The target is a (2Fe-2S) ferredoxin domain-containing protein from a Candidatus Woesearchaeota archaeon.

Target sequence: MQQISTKPLKHILVCTNERPHGKECCSNVQGYEIFRELKDWVKANGLASSVWVTRTGCLGFCNNVGATVVIYPGQLWLREVKKDEIEKIKSLVLESVKQTL

Starting antibody Fv, numbered sequentially along each chain: VH: EVQLQQSGAELVKPGASVKLSCTSSGFTSTDYIIQWVKQRPEEGLEWIGRIDSYNGIIKYDPKFQGKATITVDTSSNTAYLQLNSLTSEDTALYYCTRTDYYSLLRMKYWGQGTLVTVSA VL: DIQMTQSPASLSASVGETVTITCRASGNIRDFLSWFQQKQGKSPQLLVYSASNLEDGVPSRFSGSGSGTQYSLKINSLQPEDFGTYYCQHMYDGTSTFGGGTKLEIK

Predicted structure:
């Protein structure tokens, strides 16, 4: 195996886990929509090489209130993330990019 | 309609100082970066430095440390470039350019340039 | 500390040809690289940002590519309005540097 030398400045993991029969999962609380909006925003702003947005299975905190999002580096674990809170996540990303400039 | 308007041409003597301005209008964002670029006659572009309007952090190319001072007045959305101890090597066209909150790598907006001529 | 080497310094080409301009950085710049066109007597105009993102209103015959330390601007089917000088610029790790420029002329 070989180590990848190029790493993102931020890696955003968004739970989009799906479960049958209405069980608590991040797909029931707009996890995919949050993932999609963040991914599209990153691409539209030319950040894709430095900010990676990845959809995941269960991150261990699925609930009926909001999605689970993890941001690396720094291991920022966010639960119950709602669609109207995406702007806070964008601001964290932009702060990171500013520090690199 | 967005615009970067730079101050007028300057004719100055060696050893003097000059202060150039760059005023933003029509923009909605208050978090932006202003960068200054030098272009000597028939030569390429040289990055001088930049200022972040929100946190006030300034960065310079080492070649311009001590030569240039960049400031911003956020109440008027005007950035300034001061050049000290002018010599003939400072004769150039000076541009400002702005990037906004949404894309800090997207240097879309440029001023018209200010010609500084240093002549004895 | 990151140096930019832009090549070629000048280039003659005919309308309809395809040309490629390159910039090489002395270290990894993470696609924090832009391409500009400057026509004589005018301000620089952004063509490509973040290595490969085409700026709005720029014709699709322009494209940027590359990663890490090596980046290219490609112009397909050269048009009369494409003549001028081209610059790359990086904005990585605290400072910024422009490439030396490429003067593109009609031949």
């Amino acid at each position: 195996m070989q180590q990848i030398s190029t790493k993102p400045l931020k890696h955003i993991l968004v739970c989009t886990n799906e479960r049958p029969h209405g069980k608590e999962c991040c797909s029931n609380v707009q996890g995919y929509e949050i993932f999609r909006e963040l991914k599209d925003w990153v691409k539209a702003n030319g950040l894709a090489s430095s900010v990676w947005v990845t959809r995941t299975g269960c991150l261990g905190f699925c609930n009926n209130v909001g999605a689970t999002v993890v941001i690396y580096p720094g291991q920022l674990w966010l639960r119950e993330v709602k669609k109207d809170e995406i702007e806070k996540i964008k601001s964290l990303v932009l702060e990171s990019v500013k520090q690199t400039l | 309609e967005v615009q970067l308007q730079q101050s007028g041409a300057e004719l100055v003597k060696p050893g003097a100082s000059v202060k150039l301005s760059c005023t933003s209008s029509g923009f909605t964002s208050t978090d932006y970066i202003i960068q200054w670029v030098k272009q000597r006659p028939e030569e390429g572009l040289e990055w001088i430095g930049r200022i972040d309007s929100y946190n006030g952090i300034i960065k310079y190319d080492p070649k311009f440390q001590g030569k240039a001072t960049i400031t911003v007045d956020t109440s008027s959305n005007t950035a300034y470039l001061q050049l000290n101890s002018l010599t003939s090597e400072d004769t150039a066209l000076y541009y400002c350019t702005r990037t906004d909150y949404y894309s800090l790598l997207r240097m879309k907006y440029w001023g018209q340039g200010t010609l500084v001529t240093v002549s004895a | 500390d990151i140096q930019m080497t832009q090549s070629p310094a000048s280039l003659s080409a005919s309308v309809g040809e395809t040309v490629t301009i390159t910039c090489r950085a002395s270290g990894n710049i993470r696609d924090f690289l832009s391409w500009f066109q400057q026509k004589q007597g005018k301000s620089p105009q952004l063509l490509v940002y973040s290595a490969s993102n085409l700026e709005d209103g720029v014709p699709s015959r322009f494209s940027g590519s590359g990663s890490g330390t090596q980046y290219s601007l490609k112009i397909n089917s050269l048009q009369p309005e494409d003549f001028g000088t081209y610059y790359c610029q990086h904005m990585y790790d605290g400072t910024s540097t422009f490439g030396g420029g490429t003067k593109l002329e009609i031949k």

All structures and outcomes here come from computed models of the binding interface, and none was measured.

The first step, VL Y92F/G94D in CDR-L3, was disfavored by the calculation. VL Tyr92 had rested against target Thr100, while VL Gly94 made a backbone-to-backbone hydrogen bond with the same residue. The variant could not be placed reliably on the target. Aspartate may have restricted a loop that needed glycine's flexibility, but the two replacements were not separated.

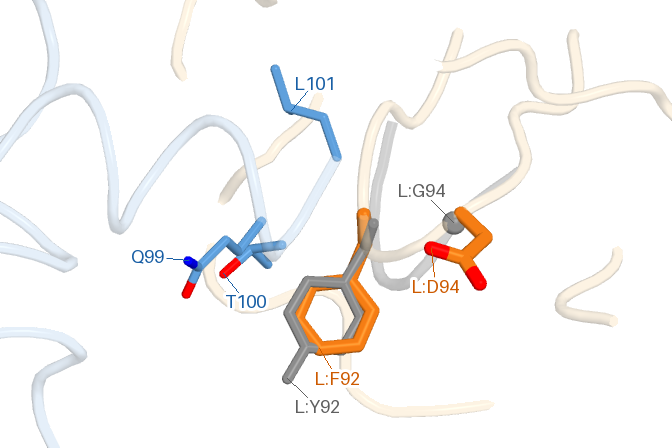
VL Y92F/G94D overlaid on the earlier pose near target Gln99, Thr100 and Leu101, with old side chains gray, new ones orange and target residues blue. Only one of the repeated predictions is pictured each time, with dashes for its possible hydrogen bonds; only those that persist from model to model count as bonds in the text.

With VH Y54K/VL Y49F, computed binding went up. VL Tyr49, a framework residue, had hydrogen-bonded to the backbone of target Ala44; phenylalanine, lacking the hydroxyl, packed against target Asn45 instead. VH position 54, in CDR-H2, made no consistent contact as either tyrosine or lysine, and VL Tyr92 loosened its contact with target Thr100. The new packing is a plausible contributor, though neither replacement can take the credit alone. Both were carried forward into the parent sequence.

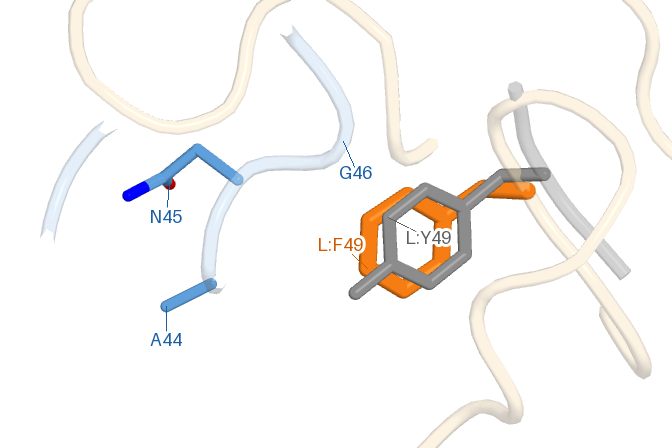
VL Y49F beside target Ala44, Asn45 and Gly46.

VH Y102I, in CDR-H3, left predicted affinity about the same. Isoleucine lay against target Leu94 just as tyrosine had, suggesting that this contact did not need an aromatic ring. VH Tyr101 gained a hydrogen bond to the backbone of target Glu95, and VL Phe32 reached target Val97, but these brought no net benefit. The parent sequence was kept.

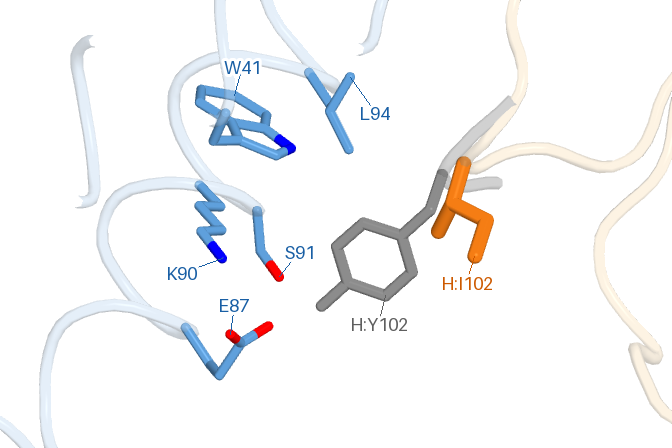
VH Y102I among target Trp41, Glu87, Lys90, Ser91 and Leu94.

The CDR-H2 replacement VH N55Y was predicted to be severely damaging. The asparagine had no persistent contact with the target, yet with tyrosine in its place the model found no dependable binding arrangement. Lost contacts do not explain this. The bulky ring may have crowded its surroundings or changed the shape of the loop, and it was discarded.

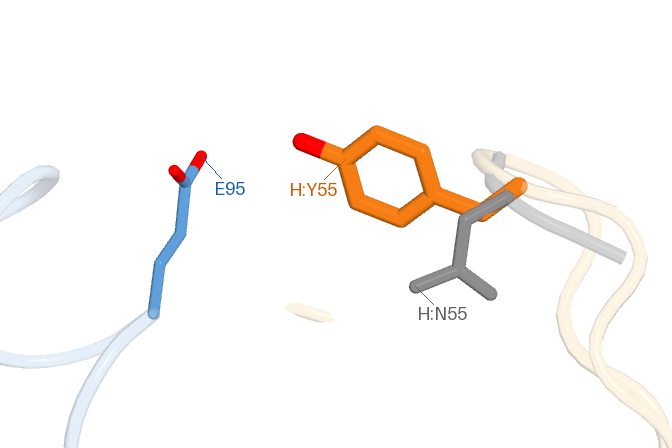
VH N55Y near target Glu95.

VL F32M, in CDR-L1, was far inferior by the score. The phenylalanine had touched target Leu9, Ser50 and Leu101, bridging residues that lie far apart in sequence. With methionine, the position of the antibody became uncertain. Methionine is also hydrophobic, but its slim, flexible chain probably could not fill the space of a broad, rigid ring. VL Phe32 stayed.

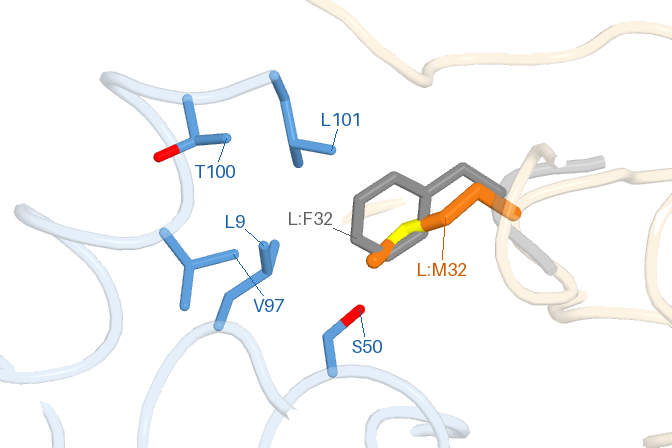
VL F32M with target Leu9, Ser50, Val97, Thr100 and Leu101.

Next came VL R30Q/Y92F, and computed binding dropped steeply. VL Arg30, in CDR-L1, had done three jobs: it hydrogen-bonded to the backbone of target Lys7, lay along target Leu9, and used its own backbone to bond with target Ser49. VL Tyr92 had only grazed target Thr100. No trustworthy complex emerged, and the pair was dropped. The shorter, neutral glutamine is a natural suspect, but Y92F had now appeared in two unsuccessful pairs and could not be cleared.

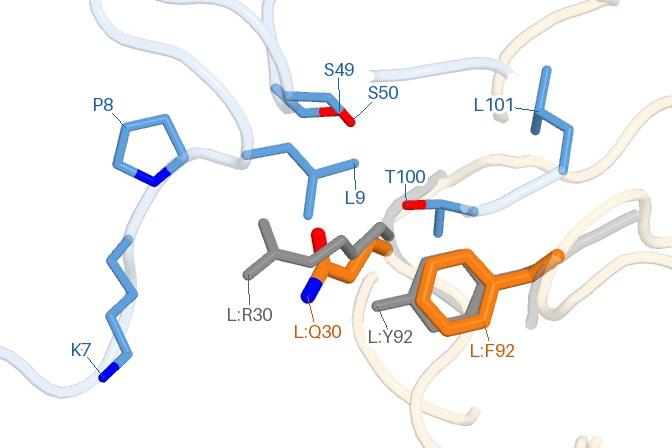
VL R30Q/Y92F with target Lys7, Pro8, Leu9, Ser49, Ser50, Thr100 and Leu101.

VH Y102F was predicted to be tolerated, with no real gain or loss. Phenylalanine kept the contact with target Leu94 and added one with target Lys90. The tyrosine hydroxyl thus seemed dispensable, and the extra packing did not earn the replacement a place in the parent sequence.

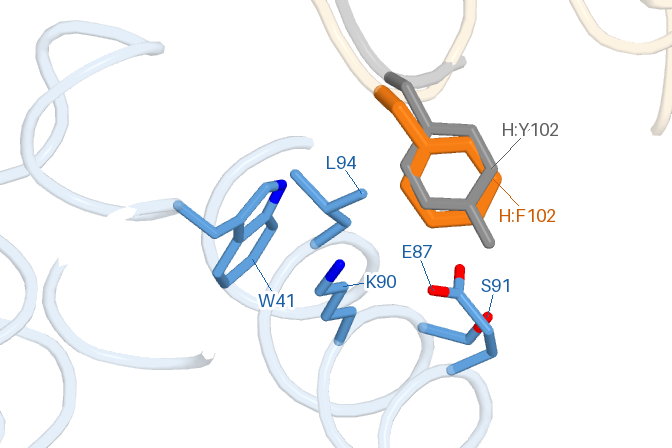
VH Y102F beside target Trp41, Glu87, Lys90, Ser91 and Leu94.

The calculation strongly disfavored VL F32H. Where phenylalanine had nestled among target Leu9, Ser50 and Leu101, histidine gave no well-defined complex. It offers a flat ring too, but a smaller and more polar one, likely a poor partner for two leucines. Aromatic character alone was apparently not enough, and the parent sequence stood.

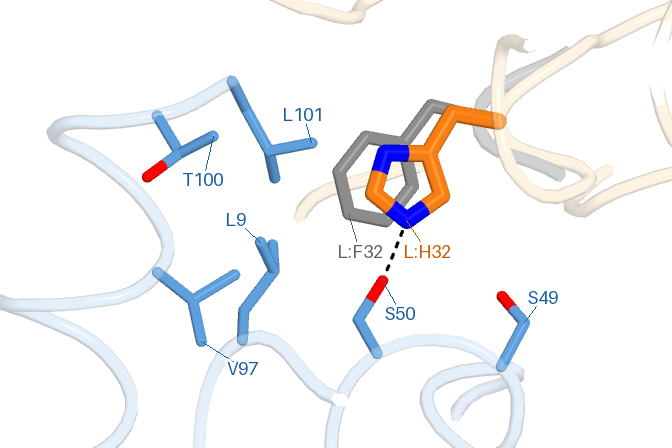
VL F32H near target Leu9, Ser49, Ser50, Val97, Thr100 and Leu101.

Predicted affinity was much lower for VL F49Y/S50R. In the parent sequence, VL Phe49 leaned on target Asn45, while VL Ser50, in CDR-L2, sat against target Gly46 and hydrogen-bonded to its backbone. The variant had no convincing placement and was set aside. Since tyrosine at VL position 49 had been accommodated in the starting design, suspicion falls mainly on the arginine, which may be too long for such a close approach to the target backbone. It was not tested alone, however.

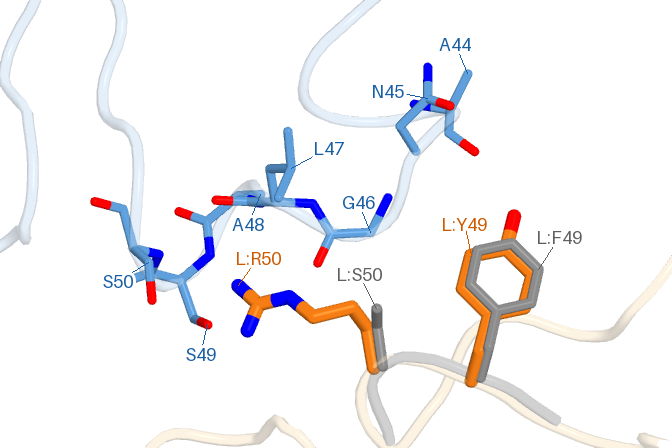
VL F49Y/S50R overlaid on the earlier pose, next to the target stretch from Ala44 to Ser50.

VL F32L was inferior by the score and was not retained. Once again, removing the ring that met target Leu9, Ser50 and Leu101 left the binding mode unresolved. The penalty was milder than with methionine or histidine, perhaps because a compact, branched hydrocarbon imitates phenylalanine somewhat better. Together, the three results suggested a need for both the bulk and the nonpolar face of the ring.

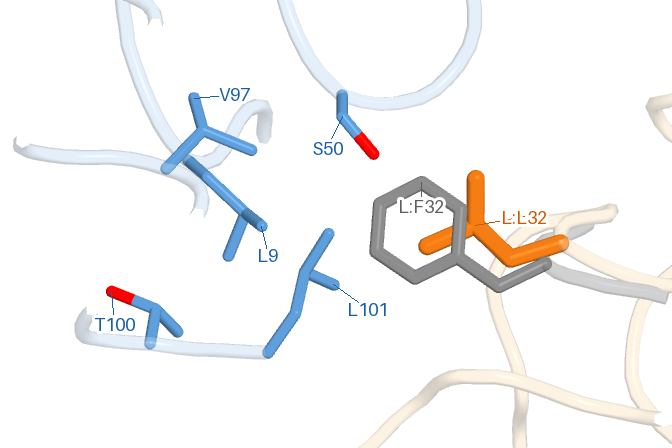
VL F32L among target Leu9, Ser50, Val97, Thr100 and Leu101.

Computed binding went down with VL R30H. Histidine only brushed target Lys7, Ser49 and Ser50, giving up arginine's hydrogen bonds and its packing on target Leu9. Elsewhere, VL Phe32 and VL Tyr92 settled against target Thr100, and VL Gly94 formed a backbone hydrogen bond with it. These gains evidently did not make up for the reach of arginine, which remained in place.

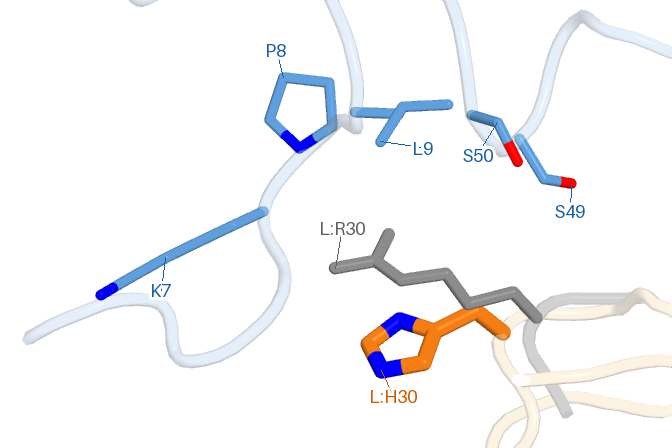
VL R30H beside target Lys7, Pro8, Leu9, Ser49 and Ser50.

VH I33V, in CDR-H1, was predicted to be damaging. Isoleucine had made only glancing contact with target Lys98, and valine, one carbon smaller, made none that lasted. The effects spread further: VH Asp31 lost its salt bridge to target Lys98, VH Tyr101 its hydrogen bond to the backbone of target Ser91, and VH Leu105 its packing on target Leu101. The isoleucine, which was kept, may have helped position its neighbors more than its own light contact implied.

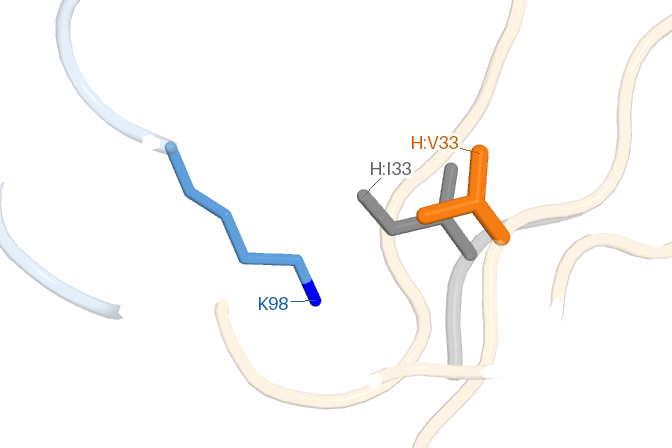
VH I33V next to target Lys98.

The step to VH L104W, in CDR-H3, lowered predicted affinity. Tryptophan touched target Lys98 and Leu101 as leucine had, but the surrounding interface shifted. The salt bridge from VH Asp31 to target Lys98 disappeared, as did the hydrogen bonds from VH Arg50 and VH Tyr101 to the backbones of target Leu101 and Ser91. VH Asn55 gained a hydrogen bond to target Glu95 and VH Tyr102 met target Ser91, but VH Asp52 ended up near the like-charged target Glu95. The larger ring seemed to displace useful polar contacts, so leucine stayed.

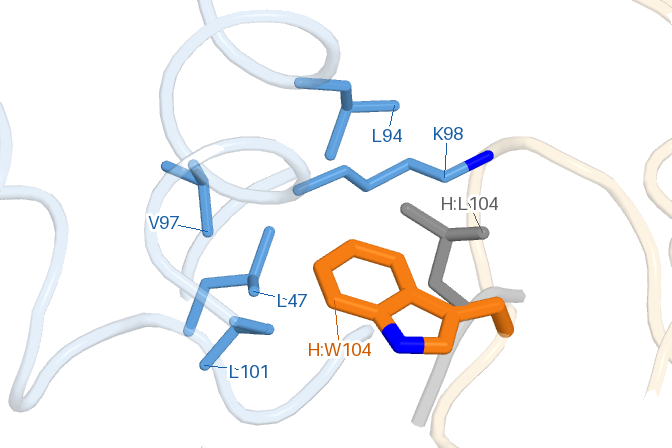
VH L104W with target Leu47, Leu94, Val97, Lys98 and Leu101.

VL R30G was disfavored by the calculation. Glycine preserved the backbone hydrogen bond to target Ser49, which needs no side chain, but lost the contacts with target Lys7 and Leu9. VL Phe32 also slipped off target Leu9 and Leu101, while it, VL Tyr92 and VL Gly94 engaged target Thr100. As with histidine, closer contact with that threonine did not compensate, pointing again to the value of the arginine side chain. The parent sequence was unchanged.

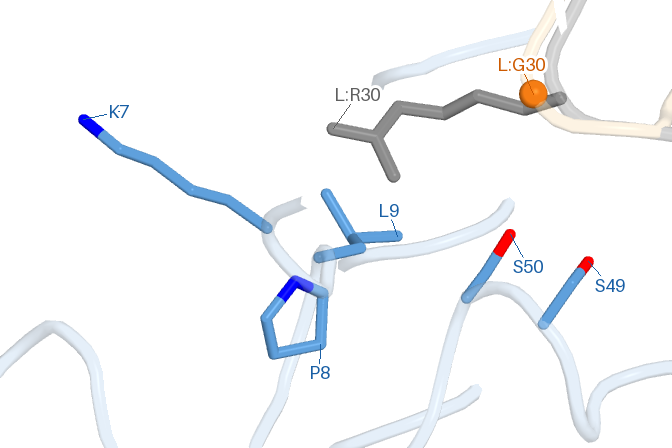
VL R30G near target Lys7, Pro8, Leu9, Ser49 and Ser50.

VH Y102K was predicted to be advantageous. Tyrosine's packing on target Leu94 gave way to faint contacts with target Asn45, Glu87 and Leu94, and VL Phe32 lost touch with target Ser50. The contacts alone do not account for the gain. Because isoleucine and phenylalanine had made little difference here, a positive charge near target Glu87 is a possible reason, although no salt bridge was seen. The lysine joined the parent sequence.

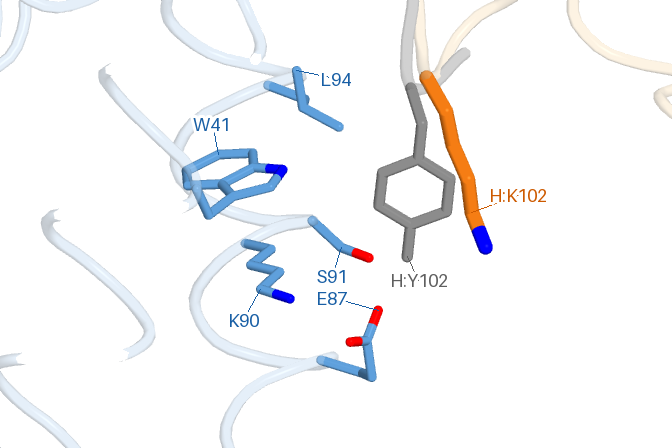
VH Y102K among target Trp41, Glu87, Lys90, Ser91 and Leu94.

With VH Y101F, also in CDR-H3, predicted affinity was higher. Tyrosine had hydrogen-bonded to the backbone of target Ser91 and packed against target Leu94. Phenylalanine gave up the bond but lay along target Ser91, Leu94, Glu95 and Lys98, and VH Ile33 now pressed on target Lys98 as well. Removing the hydroxyl probably let the ring settle more fully against this helix, where even the charged residues offer hydrocarbon stems. This replacement was kept.

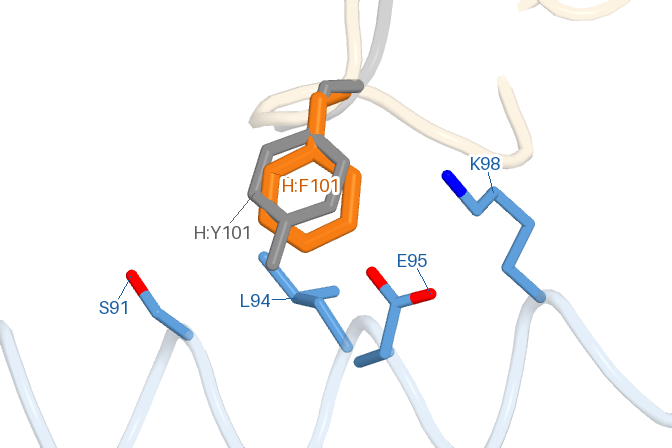
VH Y101F beside target Ser91, Leu94, Glu95 and Lys98.

The best design overall combined VH Y54K/Y101F/Y102K with VL Y49F. It was far superior to the starting design by the score, and its interface was modelled with moderate confidence.

Final sequence: VH: EVQLQQSGAELVKPGASVKLSCTSSGFTSTDYIIQWVKQRPEEGLEWIGRIDSKNGIIKYDPKFQGKATITVDTSSNTAYLQLNSLTSEDTALYYCTRTDFKSLLRMKYWGQGTLVTVSA VL: DIQMTQSPASLSASVGETVTITCRASGNIRDFLSWFQQKQGKSPQLLVFSASNLEDGVPSRFSGSGSGTQYSLKINSLQPEDFGTYYCQHMYDGTSTFGGGTKLEIK

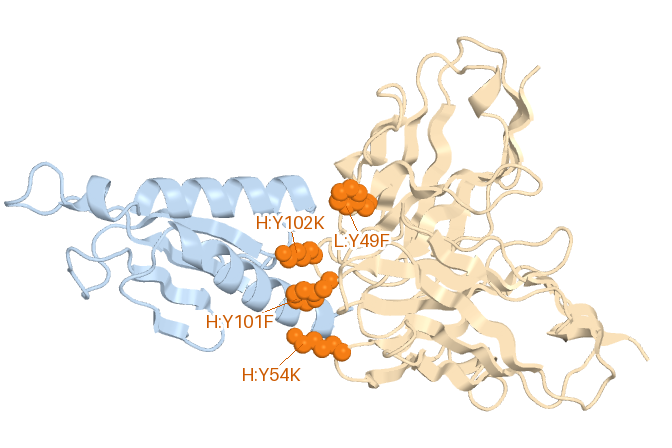
The whole final complex, with the target pale blue, the binder pale orange and side chains that differ from the start shown as orange spheres.

On the target's C-terminal helix, the predictions favored nonpolar packing around Leu94 and Lys98, supplied by VH Phe101, Leu104 and Ile33, with VH Asp31 and Asp52 pairing with the lysine's charge. Size mattered, since both shrinking VH Ile33 and enlarging VH Leu104 were disfavored. At the edge of this patch, near target Glu87, lysine was preferred to hydrophobic residues at VH position 102. The target's last residues were held by packing from VH Leu105 and by hydrogen bonds from VH Arg50, VL Asp93 and VL Gly94 to the backbone of target Thr100 and Leu101.

On the VL side, the predictions favored a large nonpolar ring at position 32, between target Leu9, Val97 and Leu101, and a long arginine at position 30, reaching target Lys7 and Leu9. Along target Lys43 to Gly46, the best design paired packing from VL Phe49 with hydrogen bonds from the small, polar VL Ser50 and Asn53. The changes to avoid were smaller or more polar residues at VL position 32, shorter ones at VL position 30, tyrosine at VH position 55 and, less certainly because they were only tried in pairs, arginine at VL position 50 and the VL Y92F and G94D replacements.